# A helical minibinder against Cmr5

The starting design is an 80-residue minibinder that rests two helices against a helical surface of its target, the CRISPR type III-B/RAMP module-associated protein Cmr5 from Pseudomonadota.

Target sequence: MQVRSKKYAENAYPLVSGIKNQQDVPEAKYRTLALSLPTMIMQSGLAQSVGFLMAKSEKEHAMILKHLASLLGFSDVQKLHAEVLAADIVKYQILTRNAIEASSWLKRYTQALLEK

Starting binder sequence: DDEEEEKLKRIKRKRQRILRILRRILRRLERRFRRAGGGSPAIARAIKIVRVLIDTQEFIIEKLDELIEEVREERAAANQ

Here is the predicted structure of the unmutated complex.
Amino acid sequence: MQVRSKKYAENAYPLVSGIKNQQDVPEAKYRTLALSLPTMIMQSGLAQSVGFLMAKSEKEHAMILKHLASLLGFSDVQKLHAEVLAADIVKYQILTRNAIEASSWLKRYTQALLEK
Amino acid sequence: DDEEEEKLKRIKRKRQRILRILRRILRRLERRFRRAGGGSPAIARAIKIVRVLIDTQEFIIEKLDELIEEVREERAAANQ
């Protein structure tokens, strides 16, 4: 059953749509990150991707990471990061697959809703 | 776009190499499990972990195939 993917789609739509109303988050820069995020995770792994986004600290990096954390069920980015660091091998694989799926929905809605 | 497609293919080749290694490890573990009569909890745990790793690589490769197809479709649409 693909219940988790349906939930990601339902929850990702308002997050991406809300970027249009965010004064302090550059829409084009958020778009660039969202389009690359699934590939970044698949290329570098979840831990490196989360660390990269945290280190950059620009508003678009913080926002995409906040969106990913929210989709994955974490109340904030710090809790997502803590879980990434603490997860055993099995939990880390599950979290990675979930992150790829969730970020894929962020990408899909970004393509549909946000300008280049 | 040719550049993006080639990047995705490079990632896919890396994941395919990891998958081949994991499958060899799984086959070796399964032989050891059979030789032990199926009663080794340690080998059973190792098999479970390796299968989860394999599942993740297969999932990633499938998503990369989807992305490669999307890039190809976008290029075809841009050309007419």

Helix 2 of the binder supplies most of the interface. Its Val52, Leu53 and Thr56 gather around target Gln93, Phe59 lies against target Arg97 and Ile100, and Ile60 and Leu64 meet target Met42. From helix 1, Ile11 touches target Gln43 and Arg15 reaches the backbone of Met42.

All structures and shifts in binding described here are computed predictions, not experimental observations. Each candidate is made from the best design so far and compared with it. Changes are always to the binder.

## Around target Met42, Gln43 and Gln93

The first candidate changes arginine 15 to histidine in helix 1, where the arginine hydrogen-bonds to the backbone of target Met42. Predicted affinity rises, and His15 is carried forward. Histidine makes the same backbone bond, so the contacts alone do not explain the gain. A shorter, mostly neutral side chain may simply be easier to hold in place here.

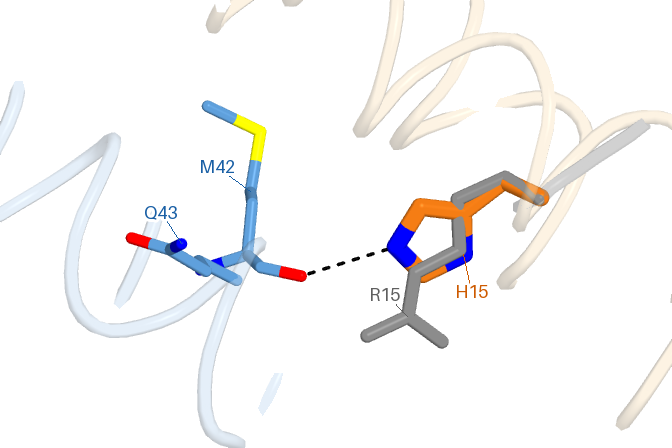
Arginine 15 to histidine beside target Met42 and Gln43, with the old side chain in gray, the new one in orange and target residues in blue. The close-ups each come from a single predicted structure, whose polar contacts are dashed; only those that persist from model to model count as bonds in the text.

The next candidate combines aspartate 2 to asparagine, isoleucine 11 to leucine and threonine 56 to isoleucine. Asp2 has no lasting partner, Ile11 touches target Gln43, and Thr56 sits against target Gln93 and Arg97, hydrogen-bonding to the glutamine. The result is a large predicted loss. The binder can no longer be placed reliably, so there are no new contacts to read. Extra bulk at position 56 is a possible cause, but no change is isolated.

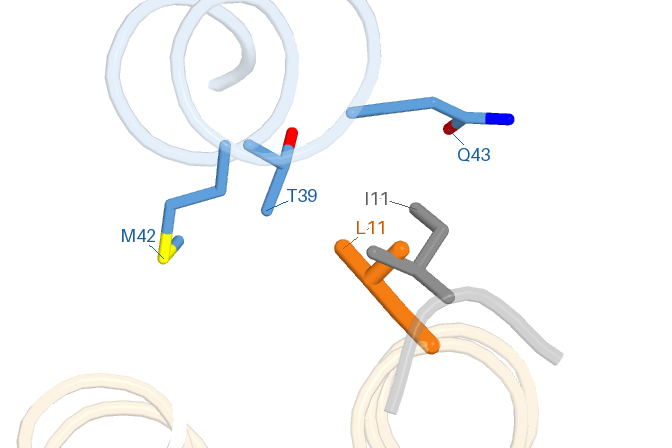
Isoleucine 11 to leucine, with target Thr39, Met42 and Gln43.

Isoleucine 11 to leucine now comes with lysine 7 to phenylalanine and leucine 53 to methionine. Lys7 grazes target Thr39 and Gln43, Ile11 meets Gln43, and Leu53 leans on target Gln93. The ranking hardly moves, and the changes are not kept. Leu11 adds contact with target Met42 and Met53 with target Ile89, while Phe7 stays marginal. Leucine seems acceptable at position 11, which points toward Ile56 in the previous loss.

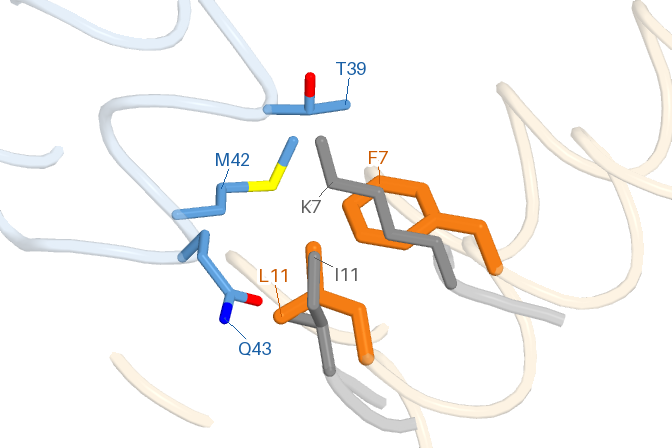
Isoleucine 11 to leucine and lysine 7 to phenylalanine, near target Thr39, Met42 and Gln43.

In helix 2, leucine 64 to tyrosine replaces a side chain nestled against target Met42. This candidate is expected to be a much weaker binder. Tyr64 still touches Met42 and hydrogen-bonds to target Gln43, and binder Thr56 gains a bond to target Arg97. However, binder His15 loses its backbone bond and Ile60 leaves target Ile100. The larger ring probably shifts both helices, at a cost the new bonds cannot repay.

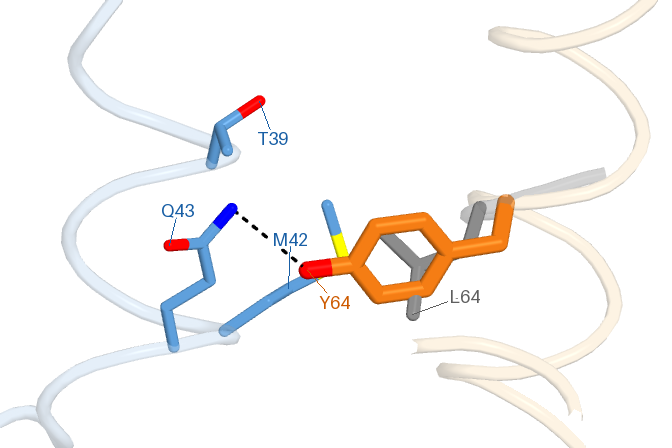
Leucine 64 to tyrosine, among target Thr39, Met42 and Gln43.

## The middle of helix 2 and the target's arginines

Lysine 63 to threonine removes a positive charge that sits close to another, target Arg108. Predicted affinity stays about level, so the best design so far keeps its lysine. Thr63 settles against target Met42 and binder Phe59 reaches target Glu101, but binder Thr56 slips away from target Arg97. Any relief from charge repulsion may be offset by that rearrangement.

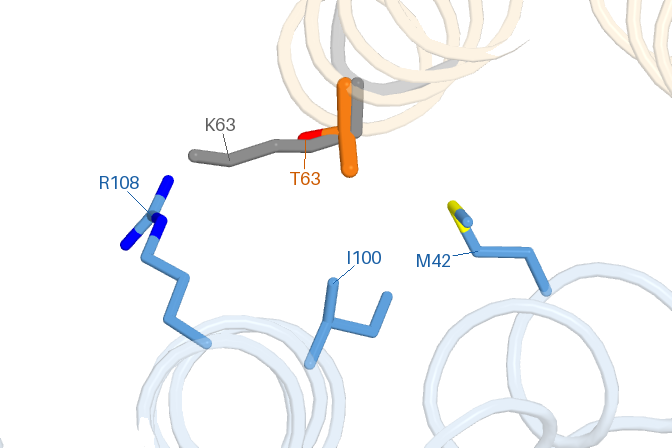
Lysine 63 to threonine, with target Met42, Ile100 and Arg108.

Another candidate changes isoleucine 11 to histidine, lysine 14 to leucine and threonine 56 to serine. Ile11 rests on target Gln43, Lys14 brushes it, and Thr56 contacts target Gln93 and Arg97. It ranks far worse, and no dependable bound arrangement emerges. Serine keeps the hydroxyl but lacks threonine's methyl group, and histidine puts a polar ring in place of a hydrocarbon chain. Either could spoil the fit, though Leu14 cannot be excluded.

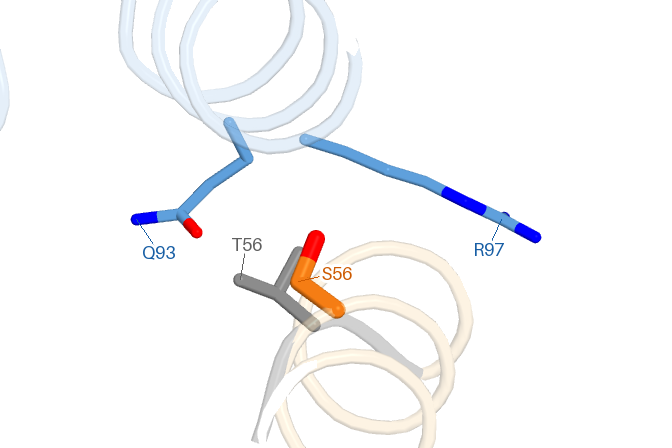
Threonine 56 to serine, facing target Gln93 and Arg97.

Lysine 63 to threonine returns alongside arginine 28 to alanine and aspartate 55 to glutamate. Lys63 lies near target Arg108, Arg28 in helix 1 has no regular partner, and Asp55 only just reaches target Arg97. The modelled interface improves, and all three changes join His15 in the best design so far. Glu55, longer by one carbon, forms a salt bridge with Arg97, Thr63 meets target Met42, and Ala28 stays out of contact. Since Thr63 alone makes little difference, the bridge is a plausible source of the gain, but its share is not isolated.

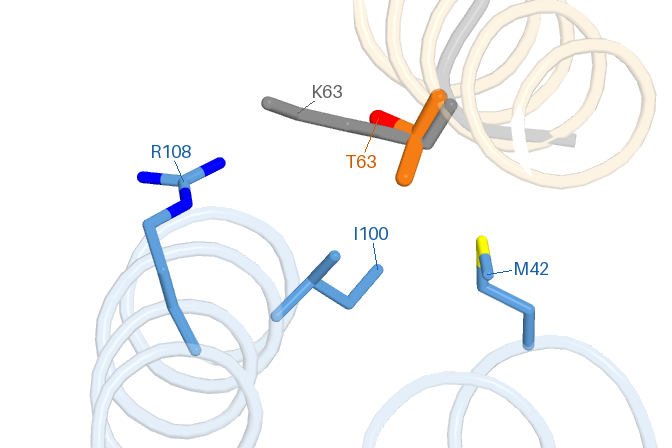
Lysine 63 to threonine in this combination, near target Met42, Ile100 and Arg108.

## The patch at target Ile89 and Val90, and the Met42 and Gln43 side

Valine 52 to alanine trims a helix 2 side chain that touches target Gln93. There is no clear predicted gain or loss, and valine stays. Ala52 contacts target Val90 and Gln93, and its backbone hydrogen-bonds to target Arg97. Binder Ile49 also settles onto target Ile89, and binder Thr56 bonds to Arg97. A closer approach may compensate for the smaller side chain.

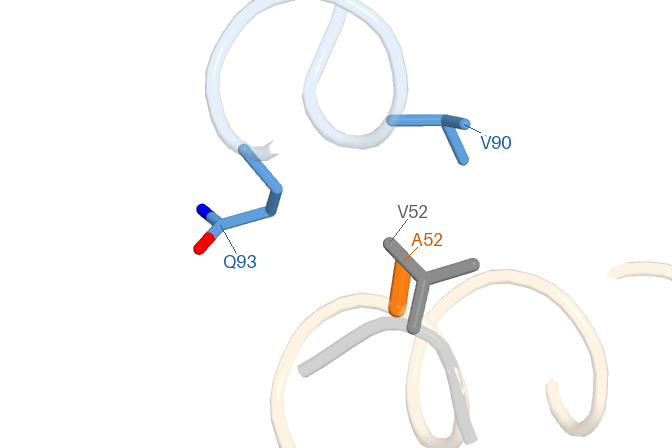
Valine 52 to alanine, beside target Val90 and Gln93.

On helix 1, lysine 14 to arginine alters a residue in faint contact with target Gln43. The candidate ranks about the same and is set aside. Arg14 hydrogen-bonds to the backbone of Gln43, but a bond at the rim probably competes with water and brings little net benefit.

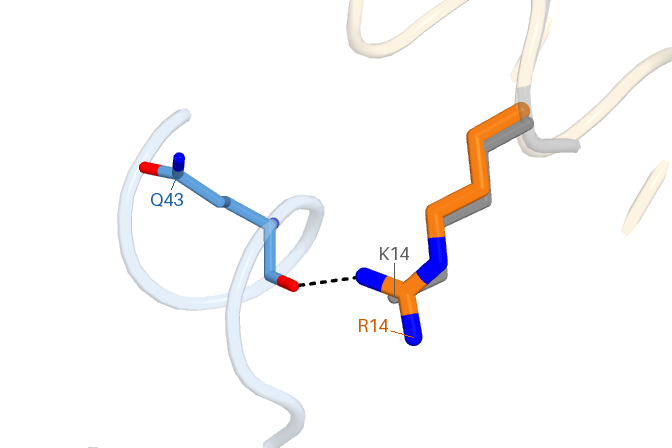
Lysine 14 to arginine, next to target Gln43.

Isoleucine 49 to glycine removes a helix 2 side chain that skims target Ile89 and Val90. Predicted affinity falls. Gly49 has no lasting contact, although binder Leu53 now reaches Ile89. The loss may reflect less cover for this hydrophobic patch, or glycine's tendency to loosen a helix.

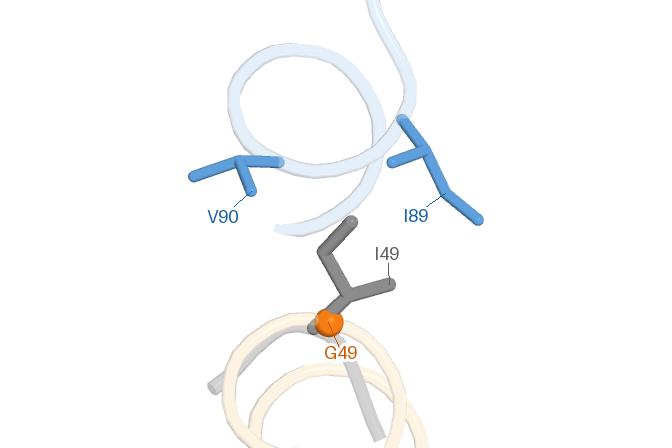
Isoleucine 49 to glycine, with target Ile89 and Val90.

Three changes along helix 2 come together: valine 52 to phenylalanine, leucine 64 to lysine and leucine 67 to tryptophan. Val52 meets target Gln93, Leu64 meets target Met42, and Leu67 lightly contacts target Thr39, Met42 and Lys107. The modelled interface deteriorates sharply, leaving the binder's position uncertain. Crowding by the rings and a charge beside Met42 are both plausible causes, and they cannot be separated here.

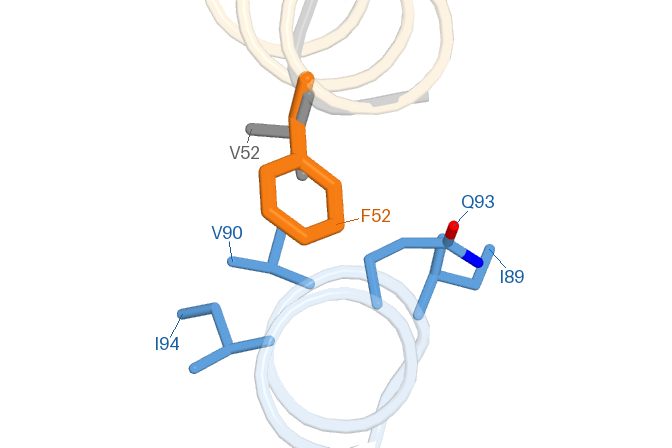
Valine 52 to phenylalanine, overlaid on the earlier design's pose, with target Ile89, Val90, Gln93 and Ile94.

Leucine 64 to valine puts a shorter hydrophobic residue at the contact with target Met42. A weaker binder is expected. Val64 still touches Met42, so the cause is not a missing partner. Valine may fill the space less well, and it is less favorable in a helix. Together with the tyrosine result, this suggests a site suited to leucine's size and shape.

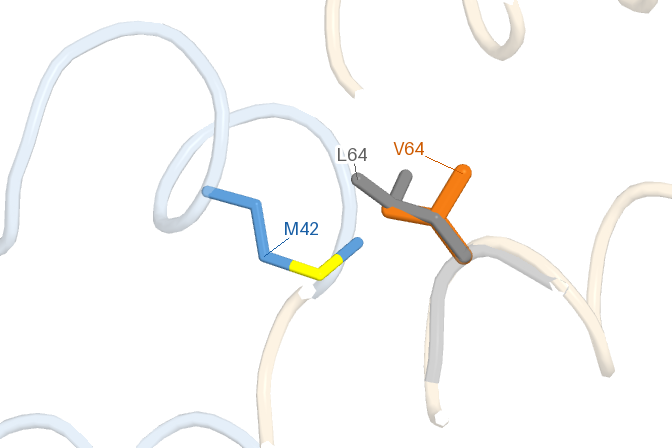
Leucine 64 to valine, against target Met42.

## The margins and the contacts at target Gln93

Aspartate 65 to asparagine neutralizes a helix 2 residue with no persistent target contact. Predicted affinity is essentially unchanged, and the change is not adopted. Asn65 finds no partner either, which probably explains why this position is more forgiving than its neighbor.

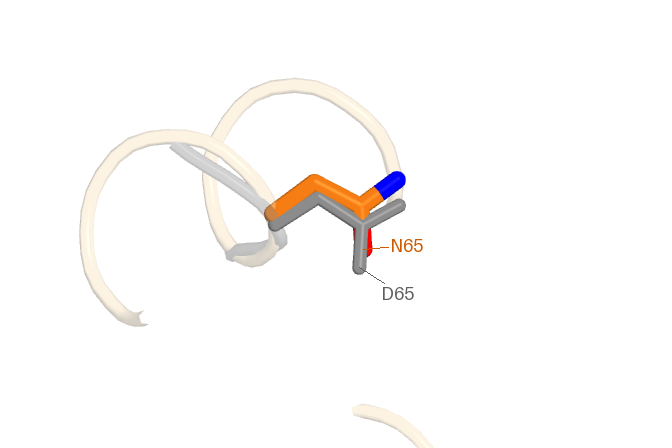
Aspartate 65 to asparagine, with no target residue near enough to be drawn.

The next candidate carries leucine 53 to methionine, glutamate 70 to aspartate and glutamate 74 to valine, all in helix 2. Leu53 touches target Gln93, Glu70 forms a salt bridge with target Lys107, and Glu74 grazes target Gln111. It ranks level with the best design so far, which stays in place. Asp70 and Val74 fall out of contact, while Met53 adds target Ile89 and binder Thr56 bonds to target Arg97. These effects may cancel, or each may be small.

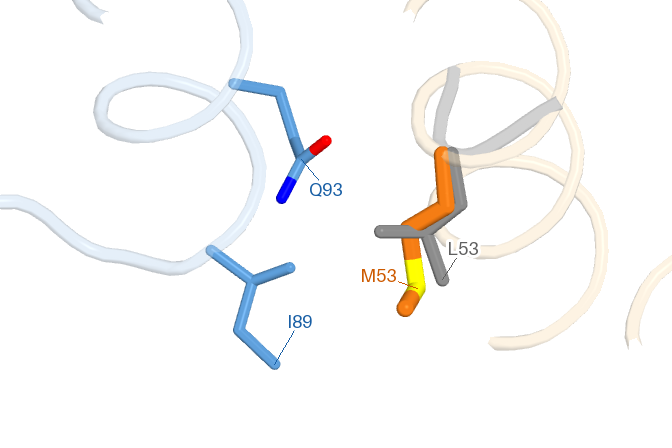
Leucine 53 to methionine, near target Ile89 and Gln93.

Leucine 8 to glutamine makes a helix 1 residue polar where it rests against target Thr39. The modelled interface is about as good as before, and leucine is retained. Gln8 keeps only a glancing contact with Thr39, suggesting that close packing at this edge contributes little.

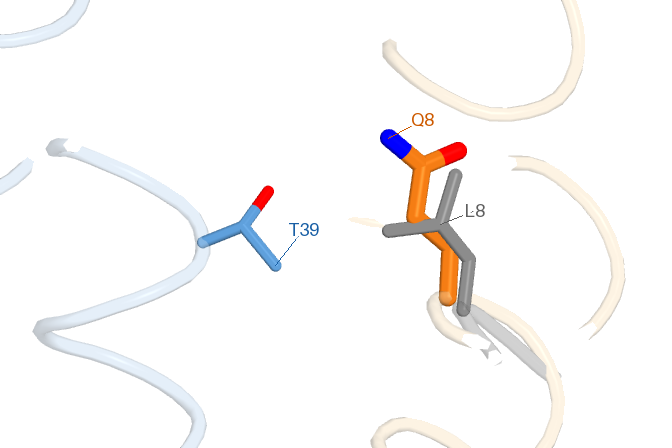
Leucine 8 to glutamine, beside target Thr39.

Lysine 7 to arginine is combined with leucine 53 to arginine and glutamate 70 to aspartate. On the target, Lys7 brushes Thr39 and Gln43, Leu53 meets Gln93, and Glu70 pairs with Lys107. Predicted affinity holds steady, and nothing is carried forward. The salt bridge disappears, but Arg7 hydrogen-bonds to Gln43 and binder Thr56 to target Arg97. Arg53 still lies against Gln93, perhaps using its hydrocarbon stem much as leucine does.

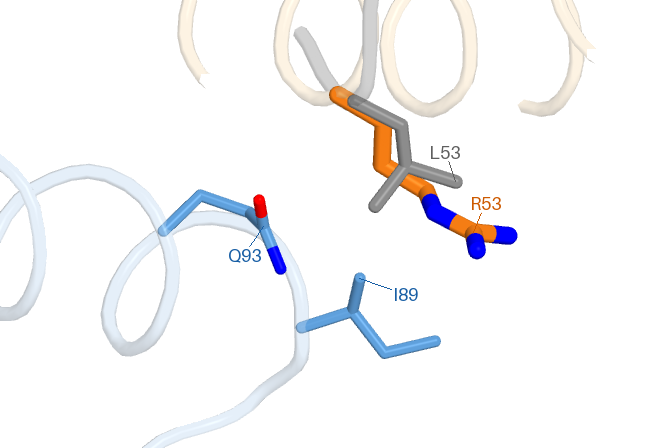
Leucine 53 to arginine, with target Ile89 and Gln93.

## Along the target from Gln93 to Lys107

Here the changes are lysine 7 to phenylalanine, lysine 14 to arginine and threonine 56 to valine. Both lysines lightly touch target Gln43, Lys7 also skims target Thr39, and Thr56 bonds to target Gln93 while lying against it and Arg97. The candidate ranks much the same and is not kept.

Val56 preserves the packing without the hydrogen bond. Phe7 rests on Thr39 and Gln43, and Arg14 bonds to the Gln43 backbone. Binder Val52 trades Gln93 for target Ile94, while binder Ile49 and Leu53 reach target Val90 and Ile89, respectively. Valine matches threonine's shape more closely than isoleucine or serine does, so shape may matter more than the hydroxyl. That inference is tentative, because all three substitutions come with other changes.

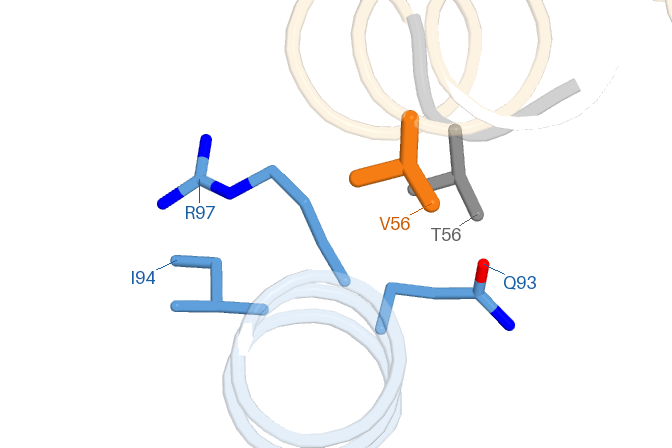
Threonine 56 to valine, among target Gln93, Ile94 and Arg97.

Glutamate 70 to glutamine takes the charge off the binder's partner for target Lys107. Predicted binding is about the same, and glutamate remains. Gln70 makes only slight contact with the lysine. As the aspartate candidates also suggest, this peripheral salt bridge seems to add little.

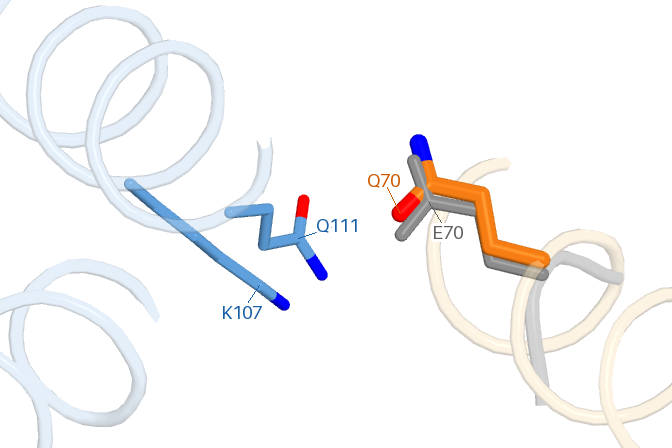
Glutamate 70 to glutamine, near target Lys107 and Gln111.

Phenylalanine 59 to tryptophan enlarges the helix 2 ring that lies against target Arg97 and Ile100. Predicted affinity falls steeply. Trp59 keeps both partners and adds target Glu101, while binder Glu70 loses its bridge to target Lys107. Other candidates lose that bridge without penalty, so it is an unlikely explanation. The larger ring may instead disturb how the helix sits.

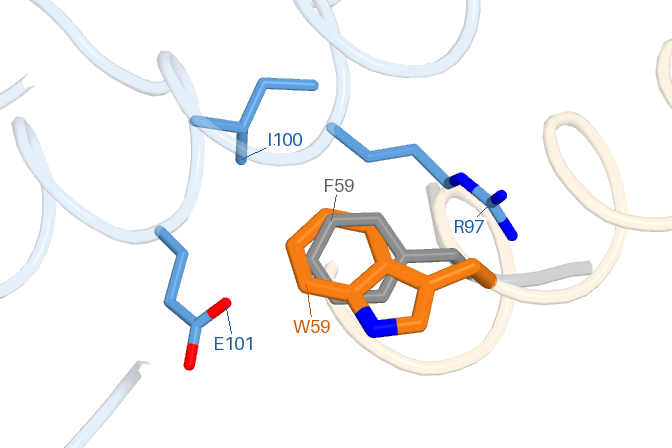
Phenylalanine 59 to tryptophan, with target Arg97, Ile100 and Glu101.

## The interface as a whole

The best design overall carries arginine 15 to histidine, arginine 28 to alanine, aspartate 55 to glutamate and lysine 63 to threonine. It ranks far better than the starting design, and its interface is predicted with confidence.

Final binder sequence: DDEEEEKLKRIKRKHQRILRILRRILRALERRFRRAGGGSPAIARAIKIVRVLIETQEFIIETLDELIEEVREERAAANQ

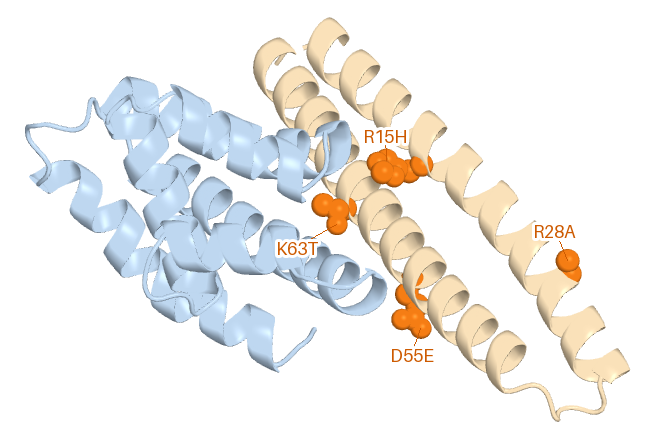
The final complex, with the target in pale blue, the binder in pale orange and the side chains that differ from the start as orange spheres.

The predictions favor a binder whose helix 2 fits closely across target Met42, Gln93, Arg97 and Ile100. At its center they prefer phenylalanine at binder position 59 and leucine at 64, alongside Ile60, which is never varied. Position 56 appears to suit a small branched residue such as threonine or valine, and position 49 does better with isoleucine than glycine.

Around that center, they favor histidine over arginine at 15, by the backbone of target Met42. Glutamate at 55, reaching target Arg97, and uncharged threonine at 63 are favored as part of a set that includes Ala28. Binder positions 7, 8, 53, 65 and 70 appear tolerant, as does 52 toward alanine.

The predictions argue against larger rings at 59 or 64, a shorter side chain at 64, and glycine at 49. Extra hydrogen bonds at the rim bring no clear predicted gain, so the fit of the central side chains appears to come first.